The binder covers a largely helical, hydrophobic surface of a pilus assembly protein from Planctomycetota, with polar residues toward one end.

Target: MAVVSPLLFAMLFGIIEYGWVFSVRQTLTTAAREGARLASLPGSSESQVQQRVNEVVGPLGLAGVVRTQLTRSTIDEPTENLRVWVHYGDVTLVGQFFGSTNFNLEAVCSMRKEGMD

Starting binder, a 92-residue minibinder of three helices: HHLSEEEREYIEELKKLLRKAVNAKVNKIKRALRRPAKLSGDEDDEEEAEEFIEELEEAIEETLEEIEEALDEGDEEAIAGAEEFLRFMANQ

Structure prediction before any mutation:
């Protein structure tokens, strides 16, 4: 009996899912960077930051599931911090084949607020 | 003993459909990797994306070649596996 065939298909699913998860993480990283850069500009609003994040993740179909947390700068902490994440179960291509999807994919970016002199 | 002409035709169709389904997912992943690297404007990010894509495609091709070898031998588990894979991908 050829036991190797089930392993080959599990490997195929795994390679595809790994590639997809990696691509989602790279997209979240770019979204966090782009959003934080916008947040660092004077007069930027949280809704503008959210819109930028949605623009970056939209082509992957993630705009409806992406979550953000913007922590605004203060005089004592002059950095804007943007956290961007999705629940893995909302974005997986084939991950349910391998089990639990109860965790997050996340990216964070911090940038110094302009004009905080 | 020997695969009939009908069985060989079916196996060739399975291989064609399998590659089509896999390539569709791989192409989606490639676009998803290239876009953020391009937005960054950093040549290192673009190079890293292309290196990852190359490794991904190589791993996929090696795995597909082994699957197709089993299919060409008429391996019943490989045929059933390909049929299940295609059904799963059709429902995605």
């Amino acid at each position: 009996m050829a036991v190797v065939s089930p392993l080959l298909f599990a490997m195929l699913f795994g390679i595809i899912e790994y590639g997809w998860v990696f691509s989602v993480r790279q997209t979240l990283t770019t979204a966090a960077r782009e959003g934080a850069r916008l947040a660092s500009l004077p007069g930027s609003s949280e809704s503008q930051v959210q819109q930028r994040v949605n623009e970056v993740v939209g082509p992957l179909g993630l705009a409806g599931v992406v979550r953000t947390q913007l922590t605004r700068s203060t005089i004592d902490e002059p950095t804007e911090n943007l956290r961007v994440w999705v629940h893995y179960g909302d974005v997986t291509l084939v991950g349910q084949f391998f089990g639990s999807t109860n965790f997050n994919l996340e990216a964070v970016c911090s940038m110094r607020k302009e004009g905080m002199d | 003993h020997h695969l009939s002409e009908e069985e060989r035709e079916y196996i060739e169709e399975l291989k064609k459909l399998l590659r089509k389904a896999v390539n569709a997912k791989v192409n989606k992943i490639k676009r998803a990797l290239r876009r953020p690297a391009k937005l960054s404007g950093d040549e290192d990010d673009e190079e890293e994306a292309e290196e990852f894509i190359e490794e991904l495609e190589e791993a996929i091709e090696e795995t597909l070649e082994e699957i197709e070898e089993a299919l060409d031998e008429g391996d019943e588990e490989a045929i059933a596996g390909a049929e299940e894979f295609l059904r799963f991908m059709a429902n995605q």

All structures and outcomes are computed, and none is confirmed by experiment. Each design edits the best design so far and is compared with it, and only improvements carry forward.

## Design 1: L56D/A82E

The predicted result for L56D/A82E is much weaker binding. In helix 2, Asp56 only grazes the target's Ile15, against which leucine packed. In helix 3, Glu82 still meets the target's Phe9, but the binder's Phe85 loses Phe9 and Leu12. Carboxylates probably suit this nonpolar surface poorly, though neither edit is tested alone.

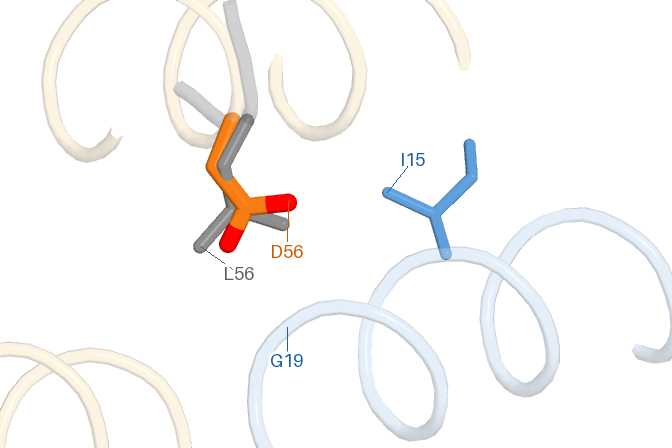
L56D beside target Ile15 and Gly19, with the old side chain gray, the new one orange and target residues blue. In every panel, a dashed line is a polar contact in that particular model; only those that persist from model to model count as bonds in the text.

## Design 2: A59M/F85Q

Engineered into the starting binder, A59M/F85Q preserves predicted binding. Met59 in helix 2 meets the target's Ile15, as alanine did. Gln85 in helix 3 keeps the target's Phe9 and Phe13 but gives up Leu12. The aromatic ring may be dispensable, or methionine may offset its loss.

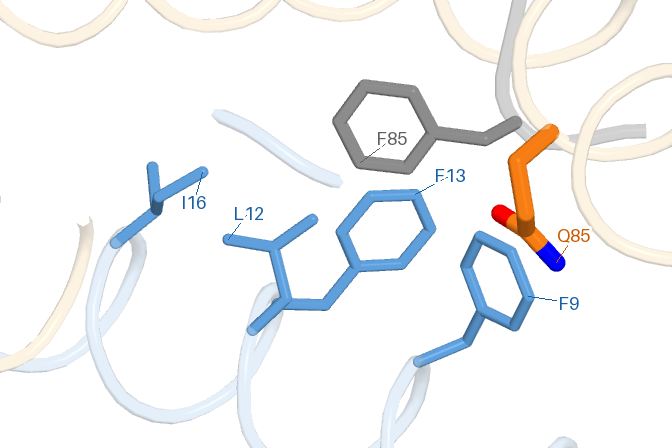
F85Q with target Phe9, Leu12, Phe13 and Ile16.

## Design 3: L33F/F52Y

Once L33F/F52Y is in place, the binder is predicted to bind far more loosely. Phe33 in helix 1 retains the target's Phe22 and Ser23, while Tyr52 in helix 2 keeps Phe22 but loses Tyr18 and Gly19. The binder's Arg35 also loses its hydrogen bonds to the target backbone. Added bulk around Phe22 may unseat the helices.

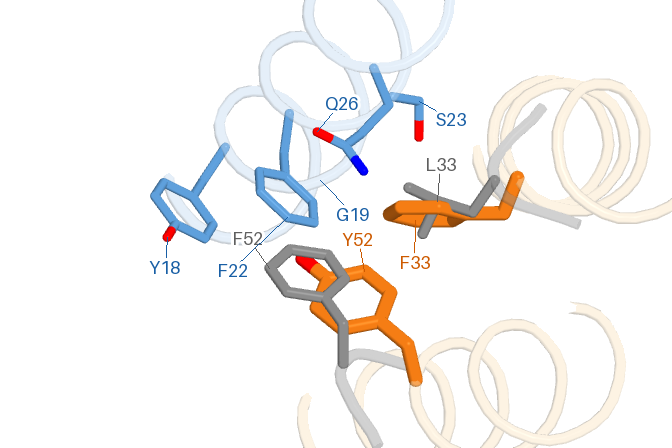
L33F and F52Y around target Tyr18, Gly19, Phe22 and Ser23.

## Design 4: E66R/E77D

For E66R/E77D, computed binding holds steady. Position 66 in helix 2 lies against the target's Leu8 with either charge, suggesting that the side chain's hydrocarbon stem makes the contact. Position 77 in helix 3 only brushes the target's Ser5, before and after.

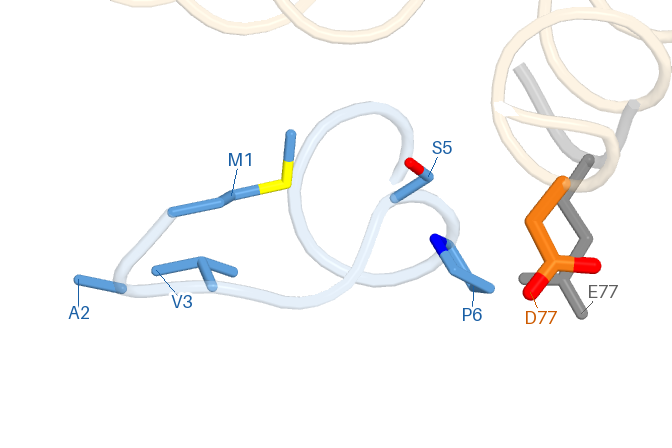
E77D near target Ser5 and Pro6.

## Design 5: P36A

Introduced into helix 1, P36A tightens predicted binding and is carried forward. Proline rested against the target's Gln26, Thr27 and Thr30. Alanine keeps Gln26 and forms a backbone hydrogen bond to Thr30, while the binder's Leu33 gains contact with Gln26. Alanine restores the backbone NH that proline lacks and favors a regular helix, either of which may explain the gain.

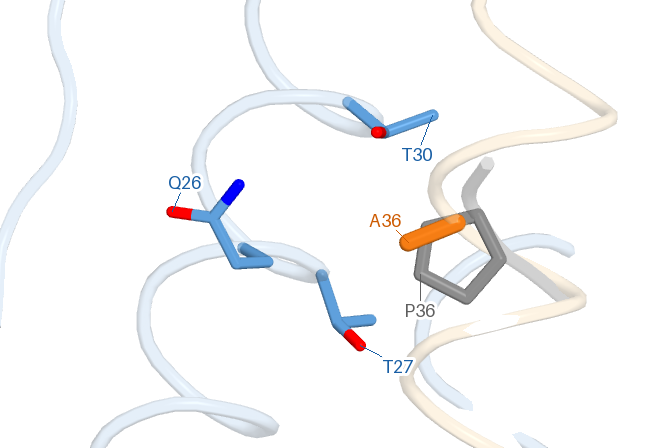
P36A beside target Gln26, Thr27 and Thr30.

## Design 6: F52I/A59M

With F52I/A59M, the binder is expected to bind more loosely. Ile52 touches the target's Phe22 but no longer Tyr18 or Gly19, and Met59 stays on Ile15. A salt bridge from the binder's Asp45 to the target's Arg33 disappears. Since A59M was tolerated alongside F85Q, losing the flat ring at position 52 is the likelier cause.

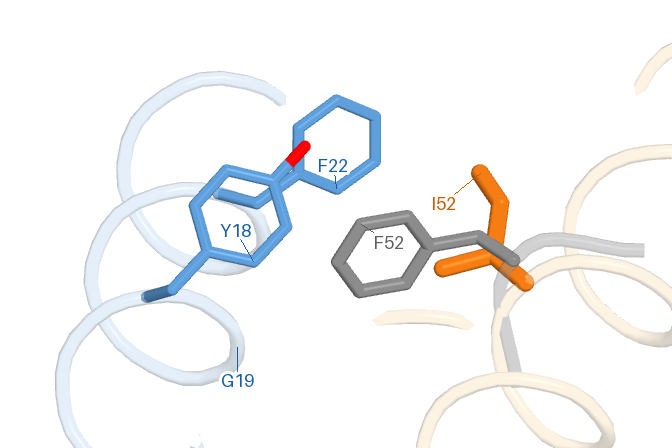
F52I with target Tyr18, Gly19 and Phe22.

## Design 7: G81N/F88M

The prediction for G81N/F88M is essentially unchanged binding. In helix 3, Asn81 hydrogen-bonds to the target's Ser5 and packs against Phe9, which glycine scarcely reached. Met88 keeps the target's Phe13 and trades Val94 for Phe97. The new contacts bring no net advantage.

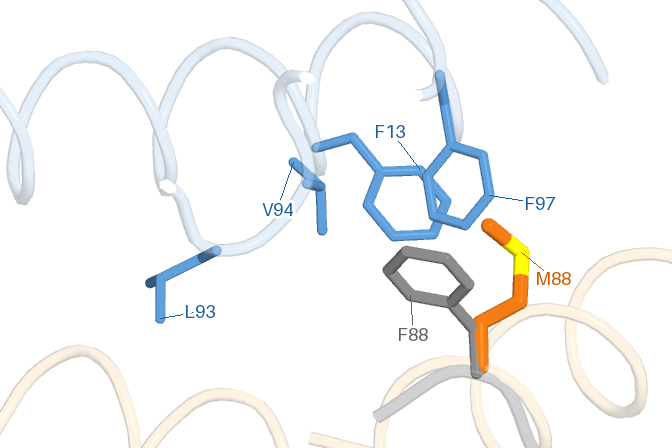
F88M among target Phe13, Val94 and Phe97.

## Design 8: L33Y/A70L

Engineered into the best design so far, L33Y/A70L loosens predicted binding. Tyr33 keeps the target's Ser23 and Gln26 but loses Phe22. Position 70 in helix 2, formerly grazing the target's Ser5, now meets Met1. Other helix 1 contacts rearrange, with the binder's Lys28 leaving the target's Trp20, which suggests a shift to accommodate the larger residues.

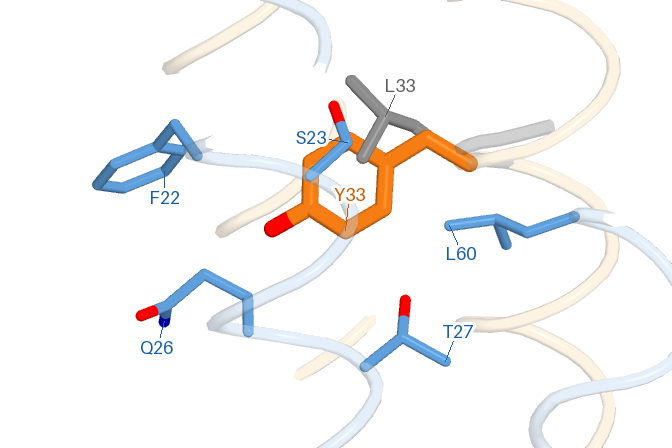
L33Y near target Phe22, Ser23 and Gln26, with the old binder laid onto the new pose.

## Design 9: E77N

Once E77N is made, the binder is predicted to bind as before. Like glutamate, asparagine only skims the target near Ser5, so the charge at this peripheral position appears unimportant.

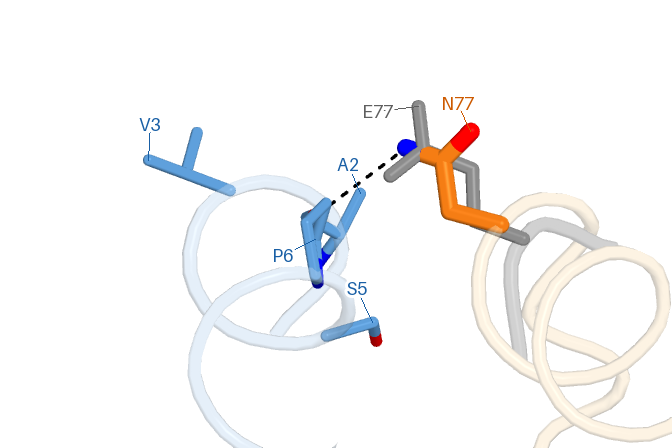
E77N near target Ala2, Ser5 and Pro6.

## Design 10: L33F/E66Y

For L33F/E66Y, computed binding deteriorates sharply. Phe33 keeps the target's Phe22 and Ser23 but loses Gln26, while Tyr66 remains on Leu8. The binder's Ala36 hydrogen bond and Asp45 salt bridge both vanish. These losses lie nearer position 33, implicating the phenylalanine without proving it responsible.

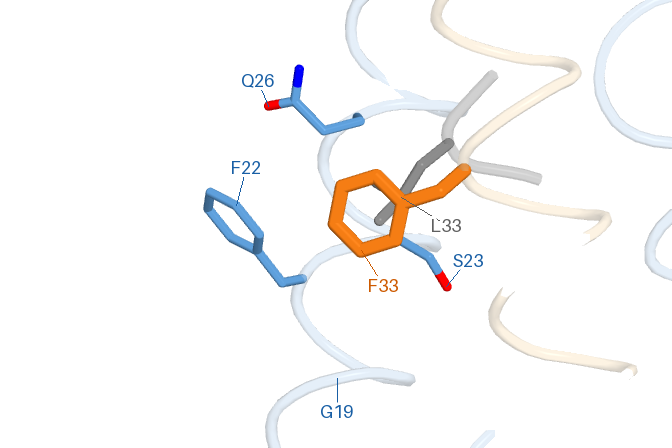
L33F with target Phe22, Ser23 and Gln26.

## Design 11: L33F/A82H

Added to the best design so far, L33F/A82H greatly weakens predicted binding. The complex has no reliable modelled arrangement, so contacts cannot explain the result. Both edits enlarge interface residues: leucine lay against the target's Phe22, Ser23 and Gln26, and alanine against Phe9. Crowding is plausible at either site.

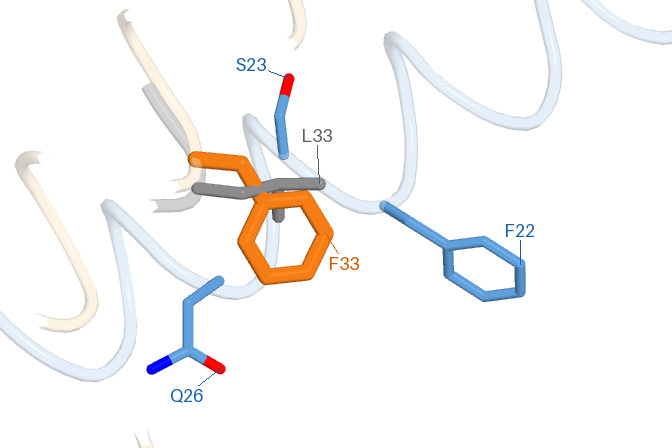
L33F with target Phe22, Ser23 and Gln26.

## Design 12: K28E/A49N

With K28E/A49N, the binder is predicted to bind more tightly, and both edits are carried forward. Glu28 in helix 1 lies against the target's Trp20, as lysine did. Asn49 in helix 2 hydrogen-bonds to the target's Gln26, where alanine had no stable contact. The binder's Asp75 also gains a hydrogen bond to the target's Ser5, and its Phe85 reaches Ile16. Pairing amides at position 49 is chemically favorable, but neither edit can be credited separately.

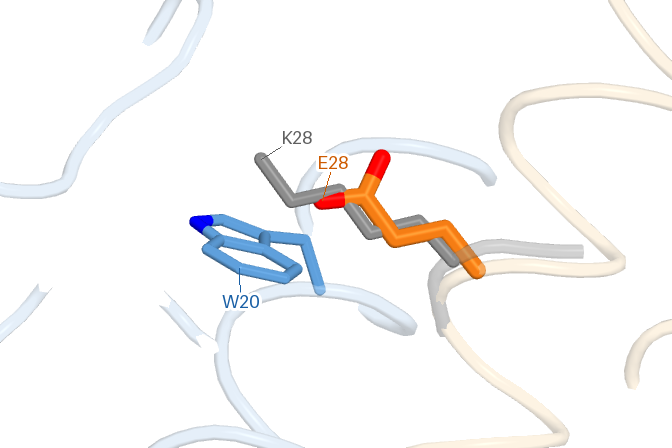
K28E beside target Trp20.

## Design 13: L39V/T63V

The computed result for L39V/T63V is little change in binding. Val39 in helix 1 keeps the target's Thr30 and exchanges Val56 for Glu34. Val63 in helix 2, similar in shape to threonine, keeps the target's Leu12 and adds Met11. These conservative changes appear to be accommodated.

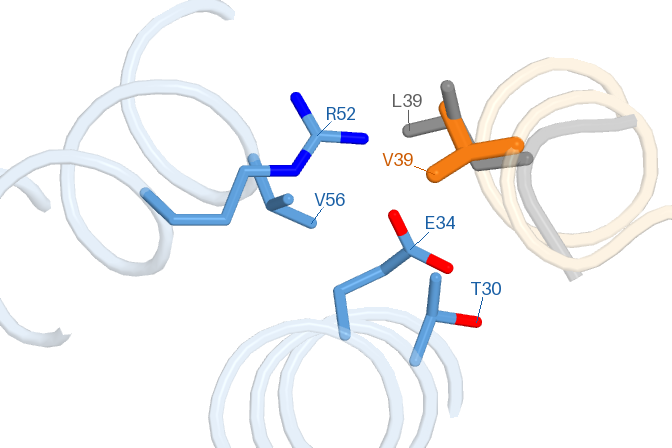
L39V among target Thr30, Glu34 and Val56.

## Design 14: E48D/E66R

Built into the best design so far, E48D/E66R preserves predicted binding. In helix 2, the shorter Asp48 gives up glutamate's marginal contact with the target's Phe22 and Gln26. Arg66 again rests on the target's Leu8, consistent with charge mattering little there.

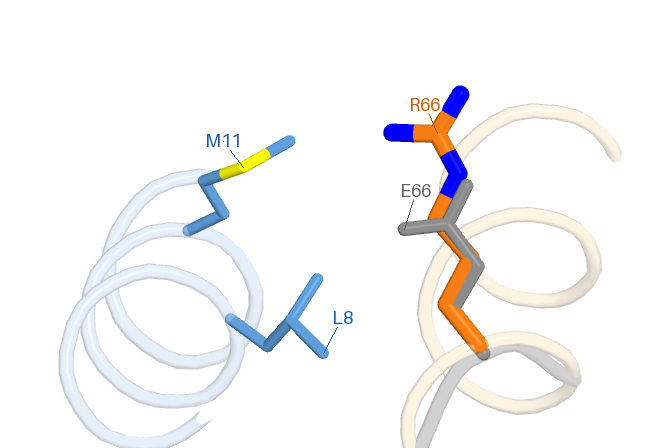
E66R beside target Leu8 and Met11.

## Design 15: K25H

Once K25H is introduced, the binder is expected to bind about as tightly. His25 in helix 1 keeps the target's Ile16 but loses Leu93. The binder's Met89 gains contact with the target's Phe13 and Ile16, possibly compensating.

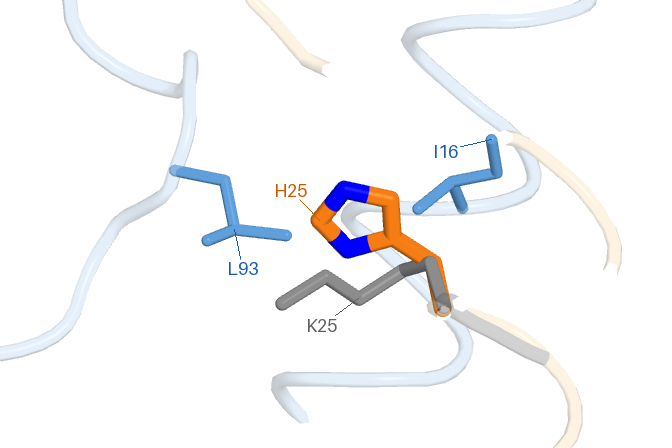
K25H with target Ile16 and Leu93.

## Design 16: R35W

For R35W, predicted binding deteriorates. Arg35 in helix 1 hydrogen-bonds to the backbone of the target's Glu55 and Val56. Tryptophan keeps the Val56 bond and the packing against Pro59 but loses Glu55. The binder's Ala36 and Leu39 also lose their packing against the target's Gln26 and Thr30, respectively. A rigid indole with a single donor probably cannot match arginine's reach and multiple donors.

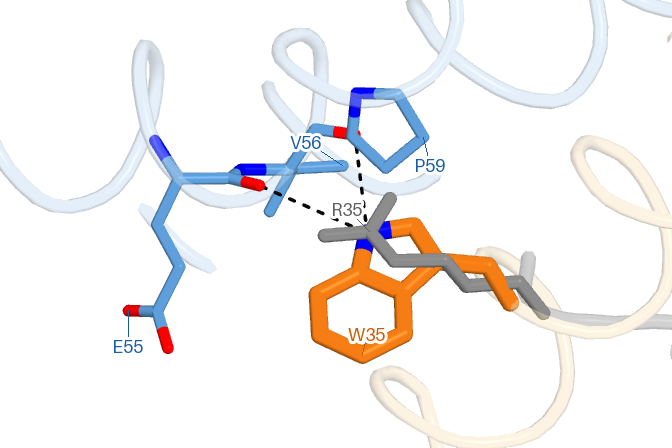
R35W beside target Glu55, Val56 and Pro59.

## Final design and target preferences

The best design overall is design 12, carrying K28E/P36A/A49N. Its predicted binding is far stronger than the starting binder's, and its interface is modelled with confidence.

Final binder: HHLSEEEREYIEELKKLLRKAVNAKVNEIKRALRRAAKLSGDEDDEEENEEFIEELEEAIEETLEEIEEALDEGDEEAIAGAEEFLRFMANQ

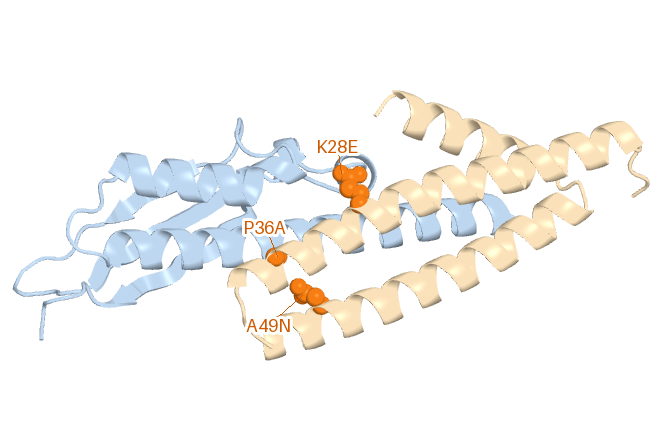
The whole final complex, with the target pale blue, the binder pale orange and side chains that differ from the start as orange spheres.

The predictions favor nonpolar coverage of the target's Phe9, Leu12, Phe13, Ile15 and Ile16, supplied by binder residues including Leu56, Ile60, Ile67, Ala82 and Phe85, although glutamine at 85 is tolerated alongside Met59. Around the target's Phe22, they favor the binder's Leu33 and Phe52.

At the polar end, the favored binder residues are Arg35, bonding to the target backbone, and Ala36, bonding to Thr30. Asp45 pairs with the target's Arg33, and Asn49, tested only together with Glu28, pairs with Gln26. Binder positions 25, 66 and 77 allow some variation.

The predictions disfavor proline at binder position 36 and tryptophan at 35. On the evidence of paired edits, they also argue against aromatic residues at 33, tyrosine or isoleucine at 52, aspartate at 56, and glutamate or histidine at 82.